# Nanobody mutations against a fungal adenosine 5'-monophosphoramidase

The target is adenosine 5'-monophosphoramidase from Fungi. Residues are numbered sequentially along each chain.

Target sequence: MKVFESDKTYAFLDINPLSYGHALVIPKYHGAKLTDVPDEHLEELLPVASRIAKATGSENFNILQNNGRIAHQVVDHVHVHMIPKPNEEEGLGVGWPQQQGNKEKLTKLQEEIKSKI

Starting nanobody, the first parent: QVQLQESGGGLVQAGGSLRLSCAASGNISDALLLGWYRQAPGKERELVAGIFVGDFPVYADSVKGRFTISRDNAKNTVYLQMNSLKPEDTAVYYCAVDRGSLSYTLSNLDYWGQGTQVTVSS

A model of the two together, with the target as the first chain:
Amino acid sequence: MKVFESDKTYAFLDINPLSYGHALVIPKYHGAKLTDVPDEHLEELLPVASRIAKATGSENFNILQNNGRIAHQVVDHVHVHMIPKPNEEEGLGVGWPQQQGNKEKLTKLQEEIKSKI
Amino acid sequence: QVQLQESGGGLVQAGGSLRLSCAASGNISDALLLGWYRQAPGKERELVAGIFVGDFPVYADSVKGRFTISRDNAKNTVYLQMNSLKPEDTAVYYCAVDRGSLSYTLSNLDYWGQGTQVTVSS
Repeated sequence: MKVFESDKTYAFLDINPLSYGHALVIPKYHGAKLTDVPDEHLEELLPVASRIAKATGSENFNILQNNGRIAHQVVDHVHVHMIPKPNEEEGLGVGWPQQQGNKEKLTKLQEEIKSKI
Repeated sequence: QVQLQESGGGLVQAGGSLRLSCAASGNISDALLLGWYRQAPGKERELVAGIFVGDFPVYADSVKGRFTISRDNAKNTVYLQMNSLKPEDTAVYYCAVDRGSLSYTLSNLDYWGQGTQVTVSS
């Protein structure tokens, strides 16, 4: 069920969707995780997902990209989900357990990240 | 429920060719991804080639131009044609079928064969 193709990007409808209009956007370049794909092959993914969301008339939706089995990645090729959320029952269900923040640890993490990117 | 049986592995000299087959006992026509993975000793399993729904193939960089994935729906079979084989291609090759892109439980969405050994001598 192809809905978009470019030199770098392929998109299609999921045949086992979480909700009507659930689509996948993938780079043609193979990488298992987001960090394995060169930036030039990632640059179209979110714009294409946005265009598909608009084309399906999705007022509410999730964009989800999972990396690794414990993060619920099933297919070992980078794919960006666009998942319509038409009501509270359909679409992506989420639980968001918060952790207690620590400002000193977060400041150290901030510095470490900035030095490495 | 899908059962997968690989065949076509063996010993081959560098530069040679092999064709792997994966026969399925269940319907694979609606699979999200039909894939060939490989695992060399001491390494993690990696996707080598796959066919996404709509017959879109993807290949790992290490095999592009040398390997070709294909399917025959009438025979319910997926193939991997491996040309210009290198010693680095030595691994156990697994056929896999993924029916969904997300899993509420990971065990419900993918099926794996037993694997077939490919050994490329220098």

All structures and outcomes below were computed by a structure prediction model, and none has been tested at the bench.

## Round 1: L33→V/F52→V

Combining L33→V in CDR1 with F52→V in CDR2 was predicted to diminish binding greatly, so the starting design remained the parent. In that parent, L33 lay against the target's V75, while F52 covered a greasy patch formed by F12, I26 and V75 and also touched H77. With both valines in place, the model could no longer place the nanobody with confidence, so the new contacts cannot be read. Both mutations shortened a hydrophobic side chain, which may have left the patch poorly filled, but this round cannot divide the loss between them.

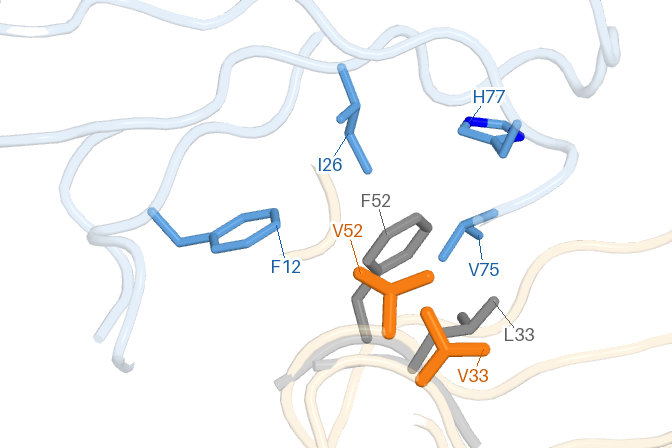
Close-up of F52→V and L33→V with target residues F12, I26, V75 and H77; the old side chains are gray, the new ones orange and the target's residues blue. In every panel, a dashed line is a polar contact in that particular model; the text follows the consensus of the predictions, so the two can differ.

## Round 2: D98→Q/R99→Y

The CDR3 pair D98→Q/R99→Y was predicted to boost binding, and both mutations were carried into the new parent. D98 had only rested against the target's V75. Q98 kept that contact, and its side chain added a hydrogen bond to the backbone of V74. At position 99, the binder's own backbone held a hydrogen bond to N16 both before and after the change. The binder's D110 lost its salt bridge with the target's R69, so the gain came at a price. The new bond from the neutral, polar glutamine probably helped, though the share owed to Y99 is unknown.

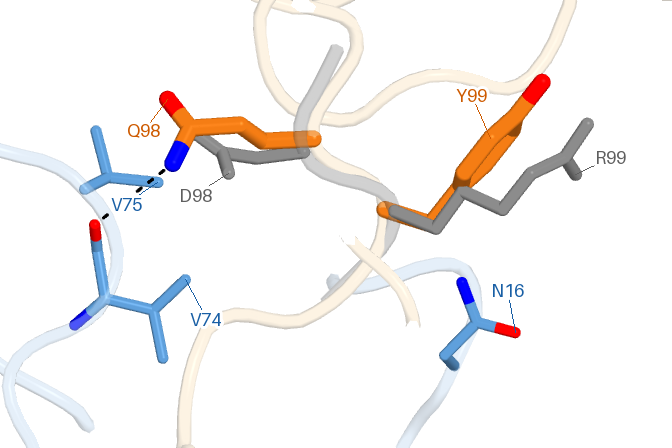
Close-up of D98→Q and R99→Y with target residues N16, V74 and V75.

## Round 3: D30→T/L32→W

In CDR1, D30→T/L32→W was predicted to diminish binding, and the parent stayed as it was. Residue 30 made only slight contact with the target's I15 as either aspartate or threonine. L32 had nestled among F12, L24 and V75; W32 still met F12 and L24 but lost V75. Tryptophan is much larger than leucine, and its bulk may have suited this spot less well. Because the two mutations came together, that remains a suggestion.

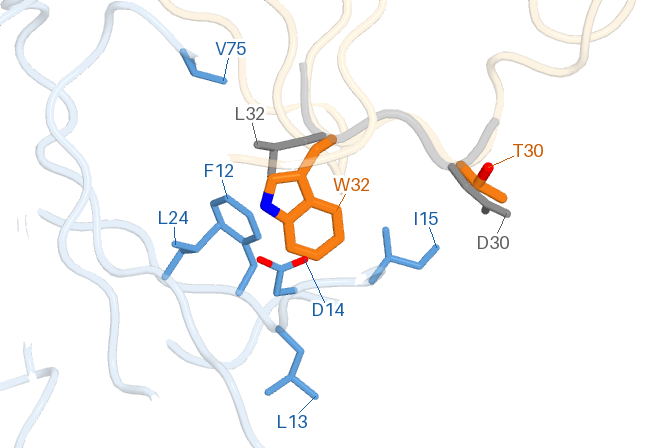
Close-up of L32→W and D30→T with target residues F12, L13, D14, I15, L24 and V75.

## Round 4: F56→D/V58→T/S101→K

The triple change F56→D/V58→T/S101→K was predicted to diminish binding greatly, and it was not kept. In CDR2, F56 had packed against Y10, I26 and K28. D56 kept only Y10 from that group, gaining a salt bridge with the target's K2 but also sitting near the like-charged E5. T58 still touched H77 and added a side-chain hydrogen bond to the backbone of K28. In CDR3, K101 exchanged the serine's hydrogen bond to D14 for a salt bridge. Backbone hydrogen bonds from V53 to Y10 and from Y99 to N16 disappeared. New charge pairs evidently did not compensate in the model, perhaps because a charged side chain had replaced an aromatic one beside I26.

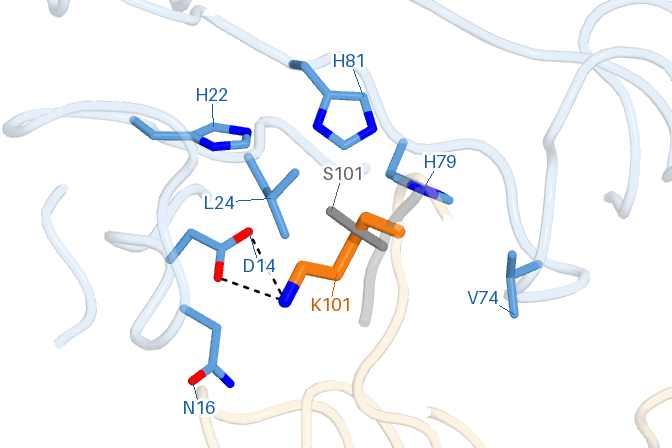
Close-up of S101→K with target residues D14, N16, H22, L24, V74, H79 and H81.

## Round 5: F52→L/G54→M/Q98→L

F52→L/G54→M/Q98→L, spanning CDR2 and CDR3, was predicted to diminish binding, leaving the parent in place. L52 retained contact with the target's H77 but no longer reached F12, I26 or V75. M54 found no lasting partner on the target. L98 gave up the hydrogen bond to the backbone of V74 and only grazed V74 and V75. Elsewhere, Y37 gained a hydrogen bond to D76 and D55 gained one to Y10, while V53's backbone bond to Y10 and D61's bond to Y29 were lost. A likely contributor was leucine's inability to replace the polar bond made by Q98, but the individual effects cannot be separated.

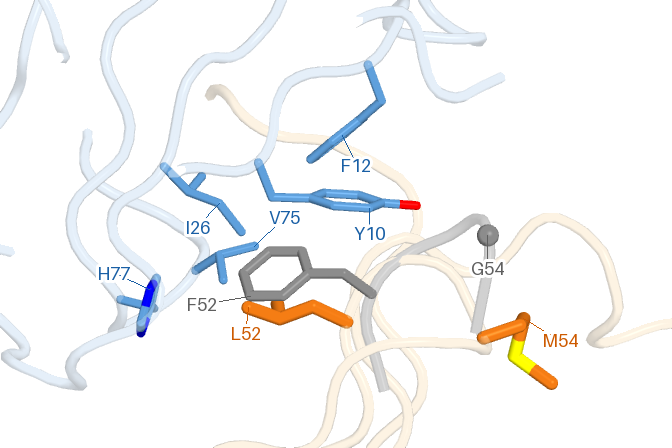
Close-up of F52→L and G54→M with target residues Y10, F12, I26, V75 and H77.

## Round 6: D30→N/L32→P/F52→V

D30→N/L32→P/F52→V was predicted to diminish binding greatly, and none of the three was adopted. The nanobody settled into a shifted position on the target. N30 had no steady contact, P32 held on to V75 but not F12 or L24, and V52 merely grazed I26. Y37 and Q98 both gained hydrogen bonds to D76, yet V53 lost its backbone bond to Y10. The smaller side chains at 32 and 52 probably covered less of the hydrophobic patch, although the combination does not show which mattered more.

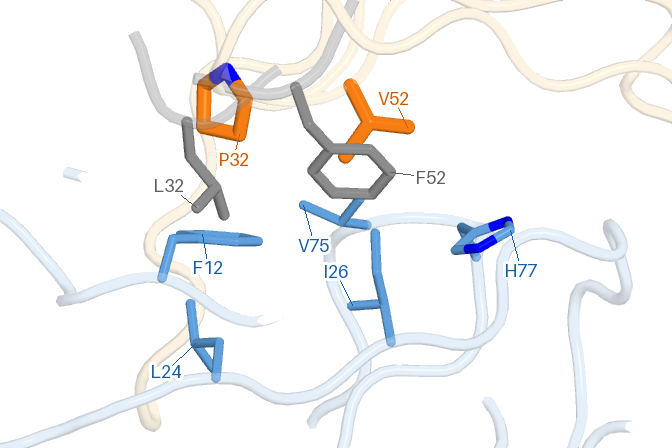
Close-up of F52→V and L32→P with target residues F12, L24, I26, V75 and H77.

## Round 7: S101→L

Changing S101→L alone in CDR3 was predicted to diminish binding, so serine stayed in the parent. S101 had formed a hydrogen bond to the target's D14 and touched L24. L101 kept L24, added V75 and H79, and formed a backbone hydrogen bond to H79, but the link to D14 was gone. Nearby, the binder's L32 lost its contact with L24, and D61 no longer packed against Y29. The larger side chain may have crowded its surroundings, so its own extra contacts did not bring a net benefit.

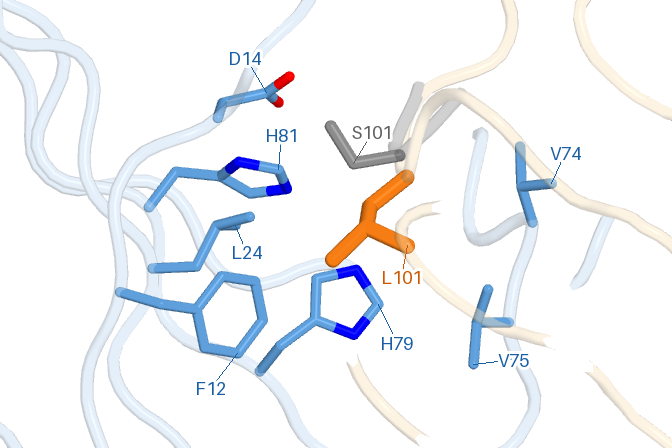
Close-up of S101→L with target residues F12, D14, L24, V74, V75, H79 and H81.

## Round 8: S29→Y/V53→P/L102→Y

S29→Y/V53→P/L102→Y, spread over all three CDRs, was predicted to boost binding, and all three mutations entered the new parent. Y29, like S29 before it, had no steady contact with the target. P53 preserved both the backbone hydrogen bond to Y10 and the packing on F12. Y102 remained against L18 and H81, as the leucine had been. The binder's D110 regained its salt bridge with R69, while R45 no longer sat near that like-charged residue. The backbone bond from Y99 to N16 and the bond from S101 to D14 were lost. Better charge pairing around R69 may account for part of the gain; the separate contributions are unresolved.

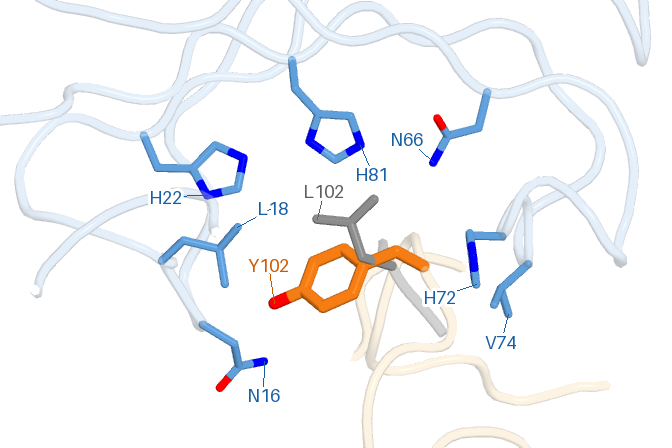
Close-up of L102→Y with target residues N16, L18, H22, N66, H72, V74 and H81.

## Round 9: F52→H/S101→N

F52→H/S101→N was predicted to diminish binding, and the parent did not change. H52 kept contact with F12, I26 and H77, lost V75, and gained both packing and a hydrogen bond with the target's H79. In the current parent, S101 touched H79 and was hydrogen-bonded to H81; N101 had no steady target contact. L32 also moved its packing from L24 to H79. Histidine is aromatic but more polar than phenylalanine, which may make it a weaker match for the greasy patch. The loss at N101 could matter as well.

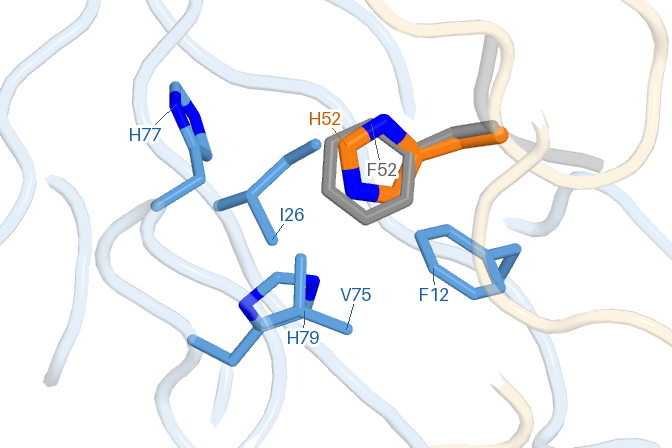
Close-up of F52→H with target residues F12, I26, V75, H77 and H79.

## Round 10: L32→F/G54→L

Pairing L32→F in CDR1 with G54→L in CDR2 was predicted to diminish binding, and neither mutation was kept. F32 held every neighbor of the former leucine, F12, L24 and V75, and added H79. L54 packed against the target's K2, where glycine had scarcely brushed Y10. The recorded loss was elsewhere: framework residue Y37 dropped its side-chain hydrogen bond to the backbone of D76. These contacts offer no clear explanation for the lower ranking.

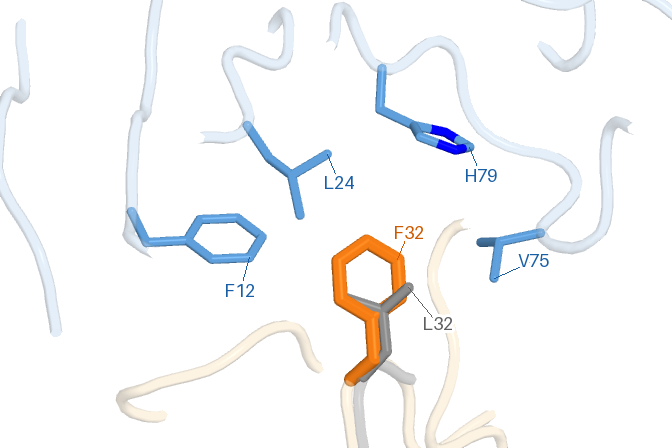
Close-up of L32→F with target residues F12, L24, V75 and H79.

## Round 11: G100→D

The single CDR3 mutation G100→D was predicted to boost binding, and D100 joined the parent. Glycine had made only a glancing contact with the target's V74. The aspartate came near D14, which carries the same charge and would ordinarily be an unfavorable neighbor. The contacts therefore do not explain the improvement. Since nothing else changed, however, the predicted gain belongs to this mutation.

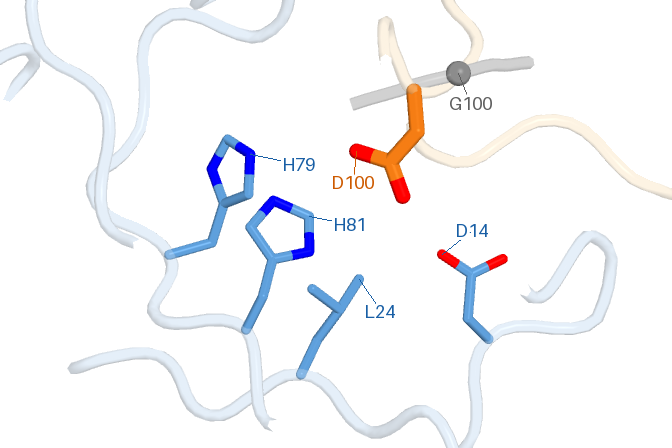
Close-up of G100→D with target residues D14, L24, H79 and H81.

## Round 12: Y59→L

Y59→L, made alone in CDR2, was predicted to diminish binding, and tyrosine was retained. Both residues made only slight contact with the target's H30, so the direct interface hardly changed. Farther away, the backbone bond from D30 to N16 was lost while Y99 gained one to the same residue. S101 picked up H79, but Q98 and L109 lost their packing on V74. The effect may therefore have been indirect; contacts at position 59 itself do not explain it.

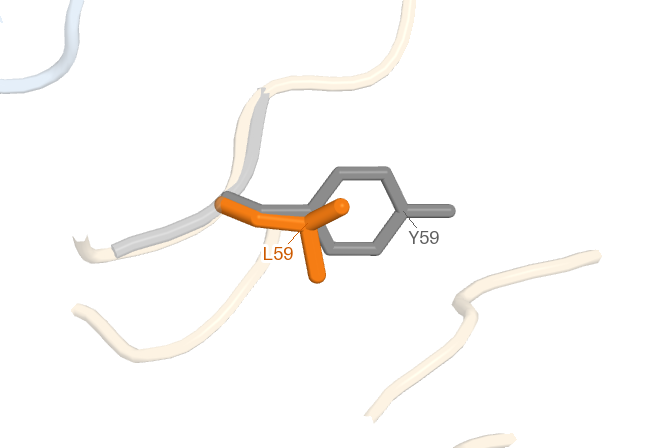
Close-up of Y59→L, with no target residue close enough to be drawn.

## Round 13: F52→V

F52→V on its own was predicted to diminish binding greatly, and F52 stayed in the parent. The phenylalanine had spanned F12, I26, V75 and H77; V52 touched only I26. The nanobody shifted on the target, and the backbone hydrogen bonds from D30 to N16 and from P53 to Y10 were lost, as was Q98's packing on V74. Valine is smaller and lacks an aromatic ring, so it probably could not fill the same space. Here the predicted loss can be assigned to position 52 alone.

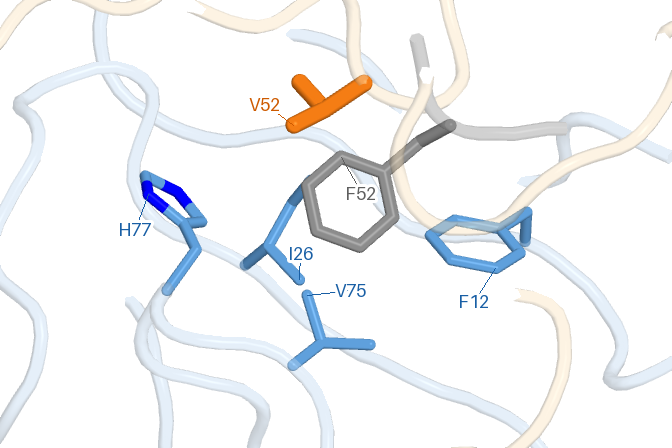
Close-up of F52→V with target residues F12, I26, V75 and H77.

## Round 14: D30→E/S101→L

D30→E/S101→L was predicted to diminish binding greatly, and the parent was left unchanged. E30 still packed against I15 but lost the backbone hydrogen bond to N16 that D30 had made. S101 had only skimmed H72 and V74, whereas L101 reached L24, V75, H79 and H81. L109, meanwhile, lost its packing on V74. The added hydrophobic contact did not offset the other changes in the model. The larger side chains may have disturbed the local fit, but their effects cannot be separated here.

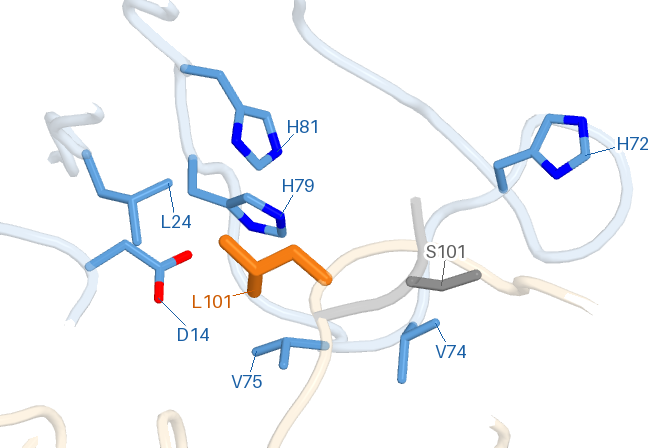
Close-up of S101→L with target residues D14, L24, H72, V74, V75, H79 and H81.

## Round 15: F56→W/Q98→N

F56→W/Q98→N was predicted to diminish binding greatly, and neither change was carried forward. W56 stayed against the target's Y10 and K28 but lost I26. N98 still touched V75, yet it lost both its packing on V74 and the side-chain hydrogen bond to that residue's backbone. S101 gained a hydrogen bond to D14 and packing on L24, while Y37 lost its bond to the backbone of D76. Asparagine is shorter than glutamine, which may explain the missing bond at 98; the share due to W56 is unknown.

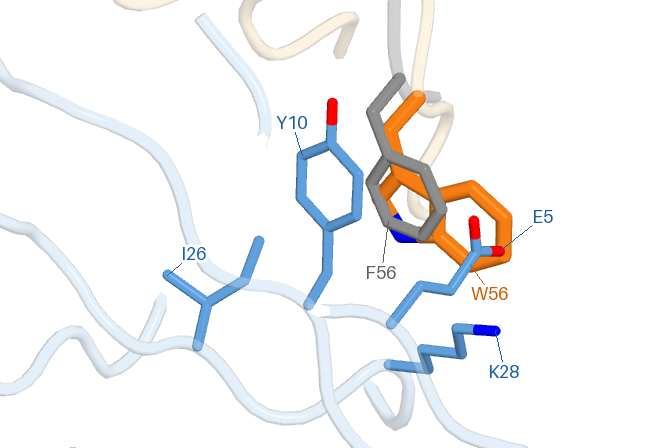
Close-up of F56→W with target residues E5, Y10, I26 and K28.

## Round 16: L33→W/D110→I

L33→W/D110→I was predicted to diminish binding greatly, so the parent kept both original residues. W33 still packed on V75. I110 only grazed R69 and V74, where D110 had packed on V74 and formed a salt bridge with R69. The nanobody also shifted, and Y37 lost its hydrogen bond to the backbone of D76. An uncharged isoleucine cannot pair with arginine as aspartate does, a plausible part of the loss, although W33 may have contributed.

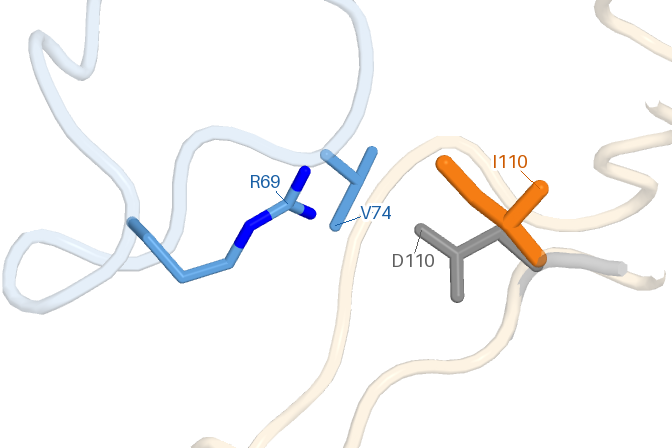
Close-up of D110→I with target residues R69 and V74.

## Round 17: F52→V/P53→I/G54→L

The CDR2 set F52→V/P53→I/G54→L was predicted to diminish binding, and the parent stood. V52 kept F12 and I26 but lost V75 and H77. I53 packed on Y10 and F12 but no longer made the backbone hydrogen bond to Y10 seen with P53. L54 had no steady contact. D55 gained a hydrogen bond to Y10, while D30 lost its backbone bond to N16. Valine's smaller size again offers a likely partial reason, with the effects of I53 and L54 unresolved.

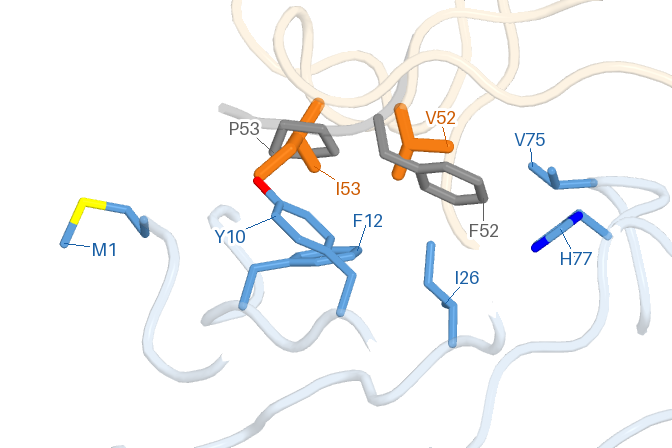
Close-up of F52→V and P53→I with target residues M1, Y10, F12, I26, V75 and H77.

## Round 18: Y99→G

Y99→G in CDR3 was predicted to leave binding about the same, and it was not carried forward. Y99 had barely met the target's N16 and V74; G99 only brushed V74 and V75. Beside it, D100 gained a side-chain hydrogen bond to the backbone of V74, while Q98 lost packing on V75 and L109 lost packing on V74. With so little direct contact from the tyrosine, removing its side chain may simply have cost little.

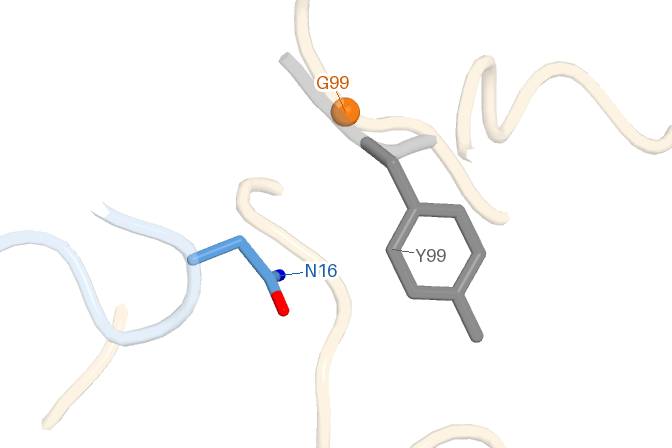
Close-up of Y99→G with target residue N16.

## Final design

The best design was the parent established with G100→D. It carries S29→Y/V53→P/D98→Q/R99→Y/G100→D/L102→Y and is predicted to boost binding greatly relative to the start.

Final nanobody: QVQLQESGGGLVQAGGSLRLSCAASGNIYDALLLGWYRQAPGKERELVAGIFPGDFPVYADSVKGRFTISRDNAKNTVYLQMNSLKPEDTAVYYCAVQYDSYSYTLSNLDYWGQGTQVTVSS

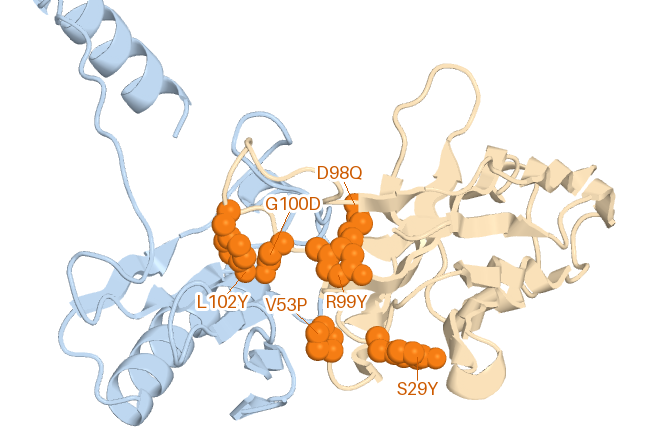
The whole final complex, with the target pale blue, the binder pale orange and the side chains that differ from the start shown as orange spheres.

## What this target wants from a binder

The predictions favor a large, nonpolar aromatic side chain at binder position 52, facing the target's F12, I26, V75 and H77. Valine alone was strongly disfavored there, and leucine and histidine fared poorly in combinations. Phenylalanine is also favored at 56, beside Y10, I26 and K28, though aspartate and tryptophan were tried only alongside other changes. Leucine remains the preferred choice at 32 and 33, with the same caution about combined mutations.

In CDR3, glutamine at 98 is favored for its side-chain bond to the backbone of V74, which neither leucine nor asparagine kept. Aspartate at 110 suits the positively charged R69. Aspartate at 100 was favored on its own, for reasons the contacts leave open, and tyrosine at 102 belonged to a favorable set. Small, polar serine is preferred at 101, where leucine alone was disfavored despite touching more of the target. Position 99 appears tolerant, since glycine and tyrosine ranked about equally.

At 53, proline is compatible with the backbone bond to Y10, and tyrosine at 59 is worth keeping despite its slight contact. The predictions advise against shrinking F52, putting a charge in place of F56, or judging a mutation by its added contacts alone.